# Reading mutations at an antibody interface with DndE

This antibody Fv covers a largely helical surface of DndE, a bacterial DNA sulfur modification protein. The patch mixes aromatic and aliphatic side chains with acidic ones, and includes a loop with exposed backbone. Every structure and effect described here comes from computational prediction, and none has been measured.

Target sequence: MIVKQIRLSQKAKERLSRLKSRTGINNWNVLCRWALCYSLKQGTIPANIEFGEESNLEMSWYTFTGENSEIYDSLMIAWCKKMGLETDSKTLAKYFRLNLERGISYLAGTKFITNIDDLLQLVMEG

Starting Fv: VH: QVQLVQSGAEVKKPGASVKVSCKASGYTLLLAPVHWVRQAPGQGLEWMGYIISLLGYTKYAQNFQDRVTMTRDTSISTAYMELSRLRSDDTAVYYCARINVDYKGSLAMAYWGQGTTVTVSS VL: DIVMSQSPSSLSASVGDRVTITCKSSQSVIVPSRGKYGLAWYQQKPGKSPKLLIYWASNRASGVPDRFSGSGSGTDFTLTISSLQPEDFATYYCQQTVTNHTFGQGTKLEIK

Structure prediction before any mutation:
Amino acid sequence: MIVKQIRLSQKAKERLSRLKSRTGINNWNVLCRWALCYSLKQGTIPANIEFGEESNLEMSWYTFTGENSEIYDSLMIAWCKKMGLETDSKTLAKYFRLNLERGISYLAGTKFITNIDDLLQLVMEG
Amino acid sequence: QVQLVQSGAEVKKPGASVKVSCKASGYTLLLAPVHWVRQAPGQGLEWMGYIISLLGYTKYAQNFQDRVTMTRDTSISTAYMELSRLRSDDTAVYYCARINVDYKGSLAMAYWGQGTTVTVSS
Amino acid sequence: DIVMSQSPSSLSASVGDRVTITCKSSQSVIVPSRGKYGLAWYQQKPGKSPKLLIYWASNRASGVPDRFSGSGSGTDFTLTISSLQPEDFATYYCQQTVTNHTFGQGTKLEIK
């Protein structure tokens, strides 16, 4: 378990709301899974930014991961190792949130995403 | 490379349900969708939907939205398609299919299971 | 959904002939993120699973002979077999992969 609870910035919540409208994906956890995977695929370390105001959008780790909790644990550990980062719990939690927030920002900024198959095309790139 | 092996033929009565399995061997990508496609006797191919294992995401064709459920068991690399409230016109061969990631992001179905014949007889 | 219309529904040809099958989509099948057409072609022989021939409208899948080629743009697409072989009689399907992954109704190719 990387974190007990996932909390998102107000900007991330607003971006997710637009993505929900554009894609028809009604579940916040599903959109967040897409966003995380897209950010990790970029092969770059997200900037260490301040997130600003927190939103009221939060979910448990198990709500976020569904049945795949151990796979998401391994995914974050493997990503941090690949990027030359430590894999202690503090580092994992930090970069989990940085990647999640970055992924949401990237997907929301991509104006040609109008449905789920646009997301699939984007994530399957390379 | 990738082999998709499906469960055996099924004979069902109208109103029943059928659950077809599709086990992947060889190279498997958890992010790649598993598609389900059916073909009635003498008819063309009809897309039913897909599931993405890692994301827990399903998308269903409108015709099947209220009768189909696609699931998976990631631990055994197996996807499932369940069709409920069967009718005689659901008699078809049911295929699972996957993309080849080497085709530069194409969603074309490069790998196909052998097909599962489902016969619905009154 | 995007409707895919194939023409002809069936045709007969001799070994060595050049064969052309067309596919028309009800709307554009361009994939914005790629600037390419989400269009595939499949071959299916009786009792067998479909086999991918062409992806991205014009790219041959691995192991597909050079005599198979795909072309087209916008909403109009073509599969060409440049010199028909005995093993090429089958049913051919086009498919759009942009949204809901619809197939054409098929073209049955018979060898005379």
């Amino acid at each position: 378990m990387i974190v007990k609870q996932i909390r998102l910035s107000q900007k991330a919540k607003e971006r997710l709301s637009r993505l929900k409208s554009r894609t028809g994906i009604n579940n916040w956890n599903v959109l967040c899974r897409w966003a995380l995977c897209y950010s990790l695929k970029q092969g770059t370390i997200p900037a260490n930014i301040e997130f600003g105001e927190e939103s009221n959008l939060e979910m448990s780790w198990y709500t976020f991961t569904g049945e795949n909790s151990e796979i998401y644990d391994s995914l974050m550990i493997a990503w941090c190792k690949k990027m030359g980062l430590e894999t202690d719990s503090k580092t994992l939690a930090k970069y989990f949130r940085l990647n999640l927030e970055r992924g949401i920002s990237y997907l929301a900024g991509t104006k040609f995403i109008t449905n789920i198959d646009d997301l699939l095309q984007l994530v399957m790139e390379g | 490379q990738v082999q998709l092996v499906q469960s055996g033929a099924e004979v069902k009565k109208p109103g029943a349900s059928v659950k077809v399995s599709c086990k992947a061997s060889g190279y498997t990508l958890l992010l790649a969708p598993v598609h389900w496609v059916r073909q009635a006797p003498g008819q063309g191919l009809e897309w039913m939907g897909y599931i993405i294992s890692l994301l827990g995401y399903t998308k269903y064709a409108q015709n099947f939205q209220d009768r189909v459920t696609m699931t998976r068991d990631t631990s055994i690399s197996t996807a499932y398609m369940e069709l409920s409230r069967l009718r005689s016109d659901d008699t078809a061969v049911y295929y699972c299919a996957r993309i080849n990631v080497d085709y530069k992001g194409s969603l074309a179905m490069a790998y196909w299971g052998q097909g599962t014949t489902v016969t619905v007889s009154s | 959904d995007i409707v895919m219309s194939q023409s002809p529904s069936s045709l007969s040809a001799s070994v060595g002939d050049r064969v052309t099958i067309t596919c028309k989509s009800s709307q554009s099948v361009i994939v914005p993120s790629r600037g390419k057409y989400g269009l595939a072609w499949y071959q299916q022989k009786p009792g067998k699973s479909p086999k991918l021939l062409i992806y991205w409208a014009s790219n041959r899948a691995s192991g597909v002979p050079d005599r198979f080629s795909g072309s087209g743009s916008g909403t109009d697409f073509t599969l060409t077999i440049s010199s028909l072989q005995p093993e090429d009689f089958a049913t051919y399907y086009c498919q759009q992969t942009v949204t809901n992954h619809t197939f054409g109704q098929g073209t049955k190719l018979e060898i005379k």

Binder residues are labelled VH or VL and numbered sequentially along each chain. Each mutant is built on and compared with the parent, meaning the best design so far.

## CDR-H1 and CDR-H2 around target Ile71

It would seem that VH Leu30 to Trp leaves predicted affinity about where it was. Either side chain at this CDR-H1 position rests against target Ile71, which VH Leu54 also touches in the mutant. The larger ring finds no new partner, and the parent keeps Leu.

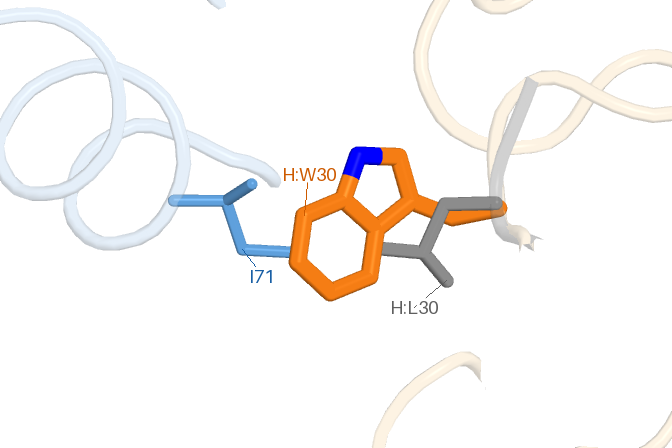
VH Leu30 to Trp beside target Ile71, with the old side chain gray, the new one orange and target residues blue. Each close-up shows one of several predicted models, with close polar atoms joined by dashes; the discussion ignores those that don't recur across predictions.

The mutant carrying VH Leu54 to Trp falls far short of the parent in predicted binding. This CDR-H2 leucine lies against target Tyr72 and makes backbone hydrogen bonds with target Asn68 and Tyr72. The mutant cannot be placed reliably, so it is only an inference that the site suits leucine's shape better than a bulky ring. Leu stays.

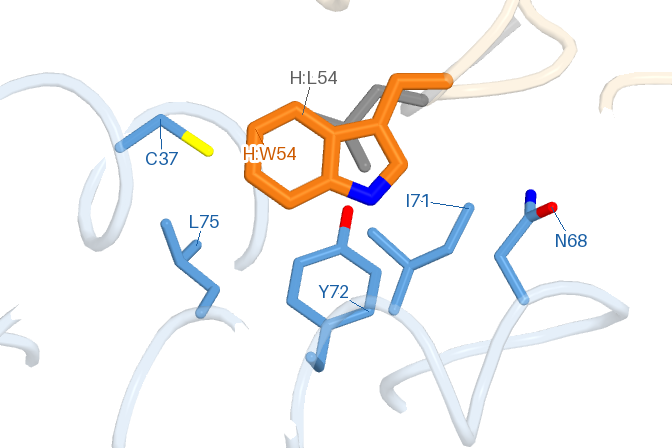
VH Leu54 to Trp among target Cys37, Asn68, Ile71, Tyr72 and Leu75.

## CDR-H3, CDR-H2 and the VL loops

Bearing VH Leu107 to Phe and VL Ser33 to Thr, the Fv is predicted to bind less strongly. In the parent, the CDR-H3 leucine nestles against target Leu120, Gln121 and Met124, while the CDR-L1 serine touches target Phe112. Both replacements add bulk, but without a trustworthy model of the complex, crowding is a guess and neither can be singled out. Both are dropped.

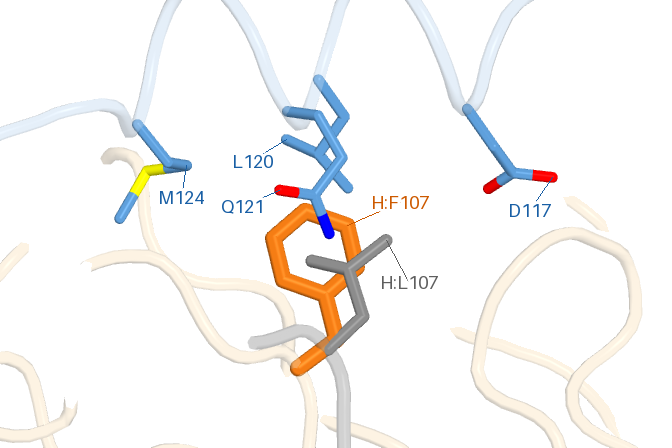
VH Leu107 to Phe near target Asp117, Leu120, Gln121 and Met124.

Pairing VH Leu54 to Met with VL Thr99 to Ala flags a predicted affinity loss. Methionine contacts target Cys37 and Tyr72 and keeps the backbone bond with Asn68, but loses the one with Tyr72. In CDR-L3, alanine lacks the hydroxyl needed for threonine's hydrogen bond to target Asp117. VH Leu31 also leaves target Val123. Either mutation could be responsible, and neither is kept.

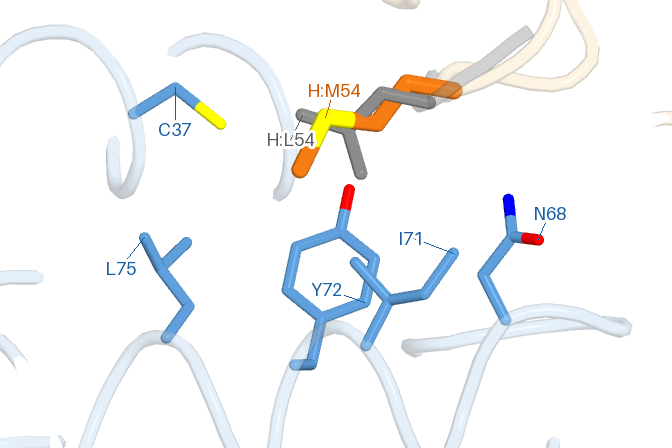
VH Leu54 to Met among target Cys37, Asn68, Ile71, Tyr72 and Leu75.

VH Leu107 to Lys with VL Arg34 to Tyr would seem to leave predicted affinity far lower. The first puts a charge where leucine meets target Leu120 and Met124, and the second removes a positive charge beside target Glu125. Burying lysine is plausibly costly, but the mutant's placement is uncertain and the effects cannot be separated. The parent stands.

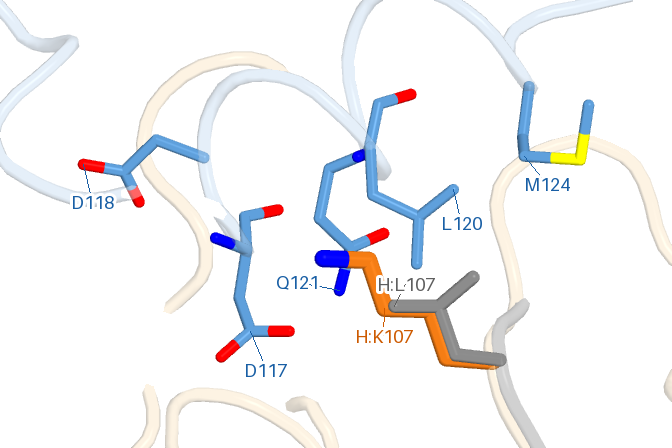
VH Leu107 to Lys, laid onto the parent's pose, near target Asp117, Asp118, Leu120, Gln121 and Met124.

## Along CDR-H2

Carrying VH Leu55 to Tyr and VH Lys59 to Tyr, the mutant badly underperforms the parent in modelled binding. The leucine sits against target Arg33 and Trp34, with a backbone bond to Arg33. The lysine touches target Ile116 and forms a salt bridge with Asp117. No dependable structure emerges, though tyrosine cannot supply that salt bridge and may fit the leucine's space poorly. Neither mutation is retained.

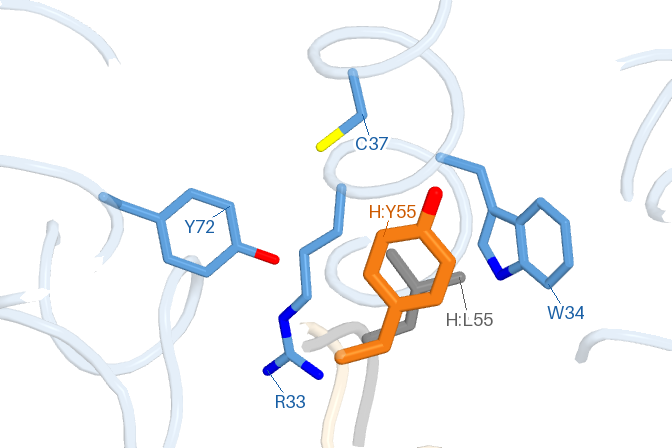
VH Leu55 to Tyr near target Arg33, Trp34, Cys37 and Tyr72.

With VH Gly56 to Gln, the Fv is predicted to bind more strongly. Glycine only grazes target Arg33, whereas glutamine reaches the target loop, hydrogen bonding to the backbone of Thr65 and Glu67 and lying against Gly66. An amide can both donate and accept hydrogen bonds, which probably suits this exposed backbone. This mutant becomes the parent.

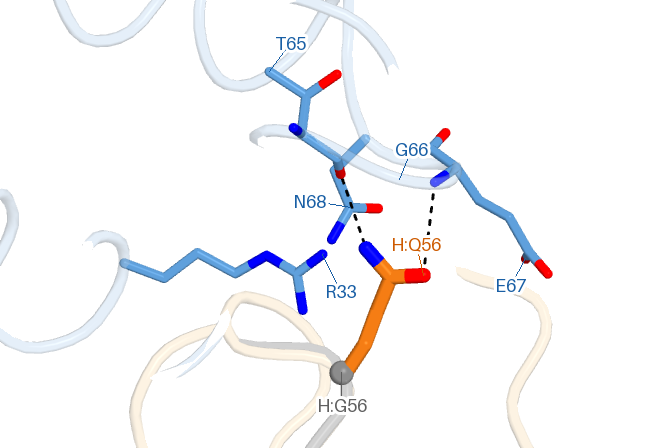
VH Gly56 to Gln with target Arg33, Thr65, Gly66, Glu67 and Asn68.

VH Ile52 to Val registers as roughly neutral for predicted affinity. Isoleucine touches target Trp34 and Leu120, while the shorter valine reaches only Leu120. VL Ser33 also slips off target Phe112. Those lost contacts appear to contribute little, and Ile remains.

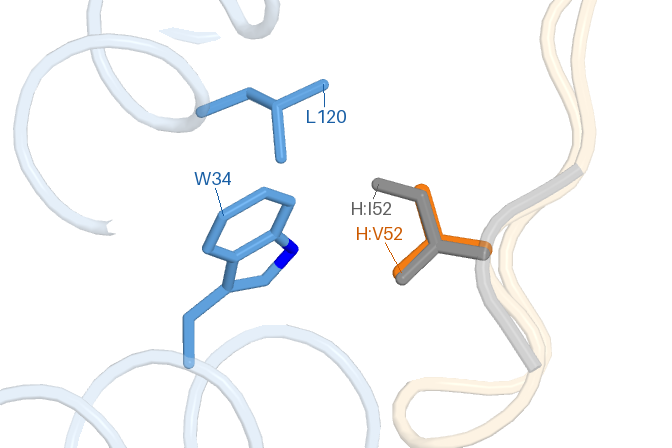
VH Ile52 to Val beside target Trp34 and Leu120.

It would seem that VH Tyr50 to Val leaves computed affinity far lower. Tyrosine hydrogen bonds to target Asp117 and covers Leu120, but valine makes no consistent contact. VH Pro33 picks up target Met124, while VH Leu30 loses target Ile71 and framework VH Arg72 loses its salt bridge to target Glu67. These scattered changes suggest the tyrosine helps seat the whole domain. Tyr is kept.

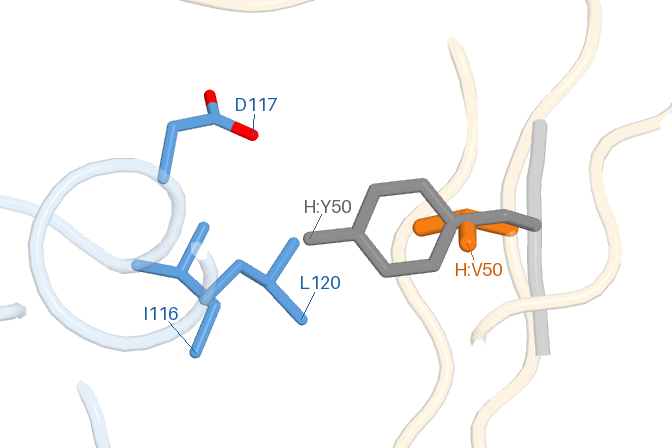
VH Tyr50 to Val near target Ile116, Asp117 and Leu120.

## The VL loops and CDR-H2

The mutant with VH Leu54 to Gln and VL Val98 to Ile trails the parent in predicted binding. Glutamine retains the backbone bond with target Tyr72, but gives up the one with Asn68 and the packing against Cys37 and Tyr72. VL residue 98 only skims the target either way.

Elsewhere, VH Thr74 replaces VH Ser53 in bonding to target Asn68, VH Gln56 leans onto target Glu67, and VL Ser33 trades target Phe112 for a backbone bond with Asp118. Lost hydrophobic packing is a plausible cause, although the pairing prevents a firm assignment. Both mutations are discarded.

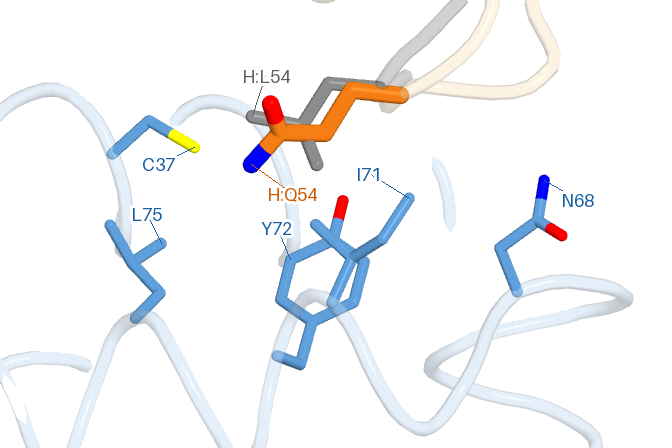
VH Leu54 to Gln among target Cys37, Asn68, Ile71, Tyr72 and Leu75.

Bearing VL Thr97 to Ser, the Fv is expected to bind with about unchanged strength. This CDR-L3 position makes a backbone hydrogen bond with target Gln121, which survives removal of the methyl group. VL His101 gains packing against target Asp117, and VL Ser33 loses target Phe112. The parent keeps Thr.

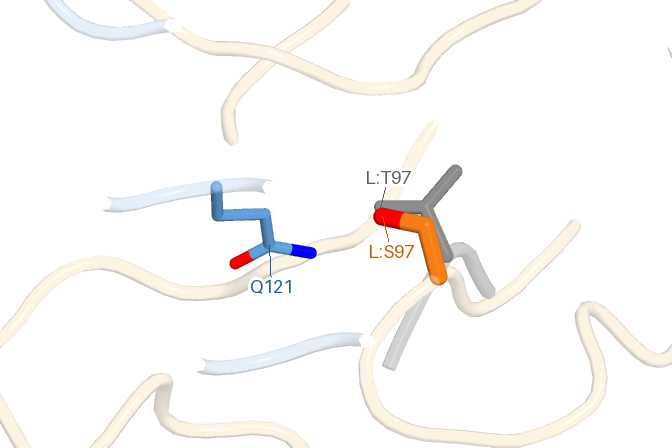
VL Thr97 to Ser beside target Gln121.

VL His101 to Phe flags a large predicted affinity gain. This CDR-L3 residue exchanges a hydrogen bond to target Asp117 for contact with target Leu120. VH adjusts too: its Pro33 moves from target Leu120 to Met124, its Leu55 gains target Cys37, and its Tyr57 gains target Trp34. Meanwhile, VH Ile99 loses target Met124 and VH Tyr50 loses its bond to target Asp117.

Better burial of nonpolar surface probably outweighs the lost hydrogen bonds. The result also suggests that VH Tyr50 matters more for its ring than its hydroxyl. This mutant is the new parent.

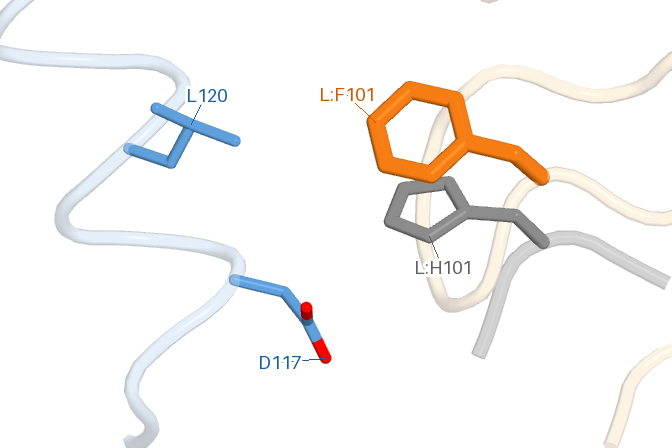
VL His101 to Phe beside target Asp117 and Leu120.

VL Thr99 to Lys would seem to leave predicted affinity much as it was. Lysine still lies against target Asp117, but loses threonine's hydrogen bond and forms no salt bridge despite the opposite charges. At target Glu125, VL Ser33 gains a hydrogen bond as VL Arg34 loses a salt bridge. These changes may balance out, and Thr stays.

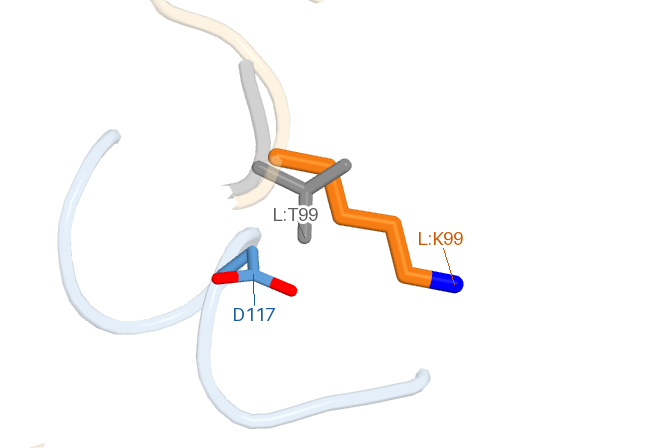
VL Thr99 to Lys beside target Asp117.

Carrying VH Tyr57 to Phe and VL Arg34 to Asn, the mutant outperforms the parent in modelled binding. Phenylalanine keeps target Ile25, Trp34 and Ile116 and adds Val30, a nonpolar setting that may prefer a ring without a hydroxyl. Asparagine stays against target Glu125, replacing the salt bridge with a hydrogen bond, and VL Ser33 bonds there too. The backbone bond with target Gln121 passes from VL Thr97 to VH Gly105. Neither mutation can be credited alone, and both are carried forward.

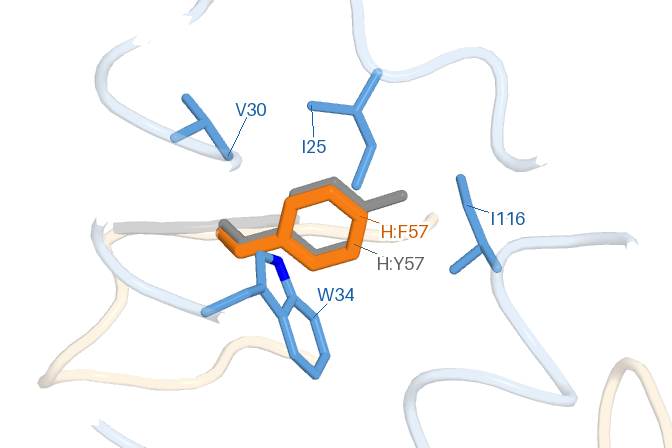
VH Tyr57 to Phe among target Ile25, Val30, Trp34 and Ile116.

## The interface as a whole

The best design in the series combines VH Gly56 to Gln, VH Tyr57 to Phe, VL Arg34 to Asn and VL His101 to Phe. Its interface is confidently modelled, and its predicted binding is far better than the starting Fv's.

Final Fv: VH: QVQLVQSGAEVKKPGASVKVSCKASGYTLLLAPVHWVRQAPGQGLEWMGYIISLLQFTKYAQNFQDRVTMTRDTSISTAYMELSRLRSDDTAVYYCARINVDYKGSLAMAYWGQGTTVTVSS VL: DIVMSQSPSSLSASVGDRVTITCKSSQSVIVPSNGKYGLAWYQQKPGKSPKLLIYWASNRASGVPDRFSGSGSGTDFTLTISSLQPEDFATYYCQQTVTNFTFGQGTKLEIK

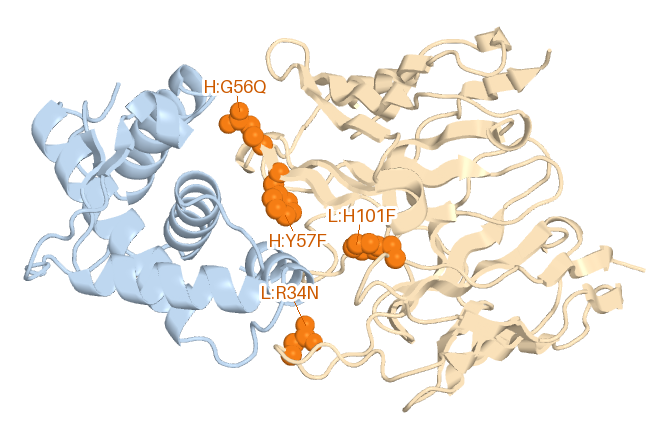
The final complex, with DndE pale blue, the Fv pale orange and side chains that differ from the start as orange spheres.

The predictions favor hydrophobic cover for target Leu120 and neighboring Met124, with aromatic rings at VH 50 and VL 101 and leucine at VH 107. CDR-H2 carries much of the rest: leucines at VH 54 and 55 and phenylalanine at VH 57 span the target surface around Tyr72, Cys37 and Trp34.

Polar groups are favored where they reach a partner, most clearly VH Gln56 at the target's loop backbone. The best design also pairs VH Lys59 and VL Thr99 with target Asp117, VH Arg72 with target Glu67, and VL Ser33 and Asn34 with target Glu125. VH 30 and 52 and VL 97 and 99 tolerate the single mutations tried.

The predictions argue most directly against valine at VH 50 and tryptophan at VH 54. The other replacements at VH 54, 55, 59 and 107 also look best avoided, although that evidence comes only from paired mutations.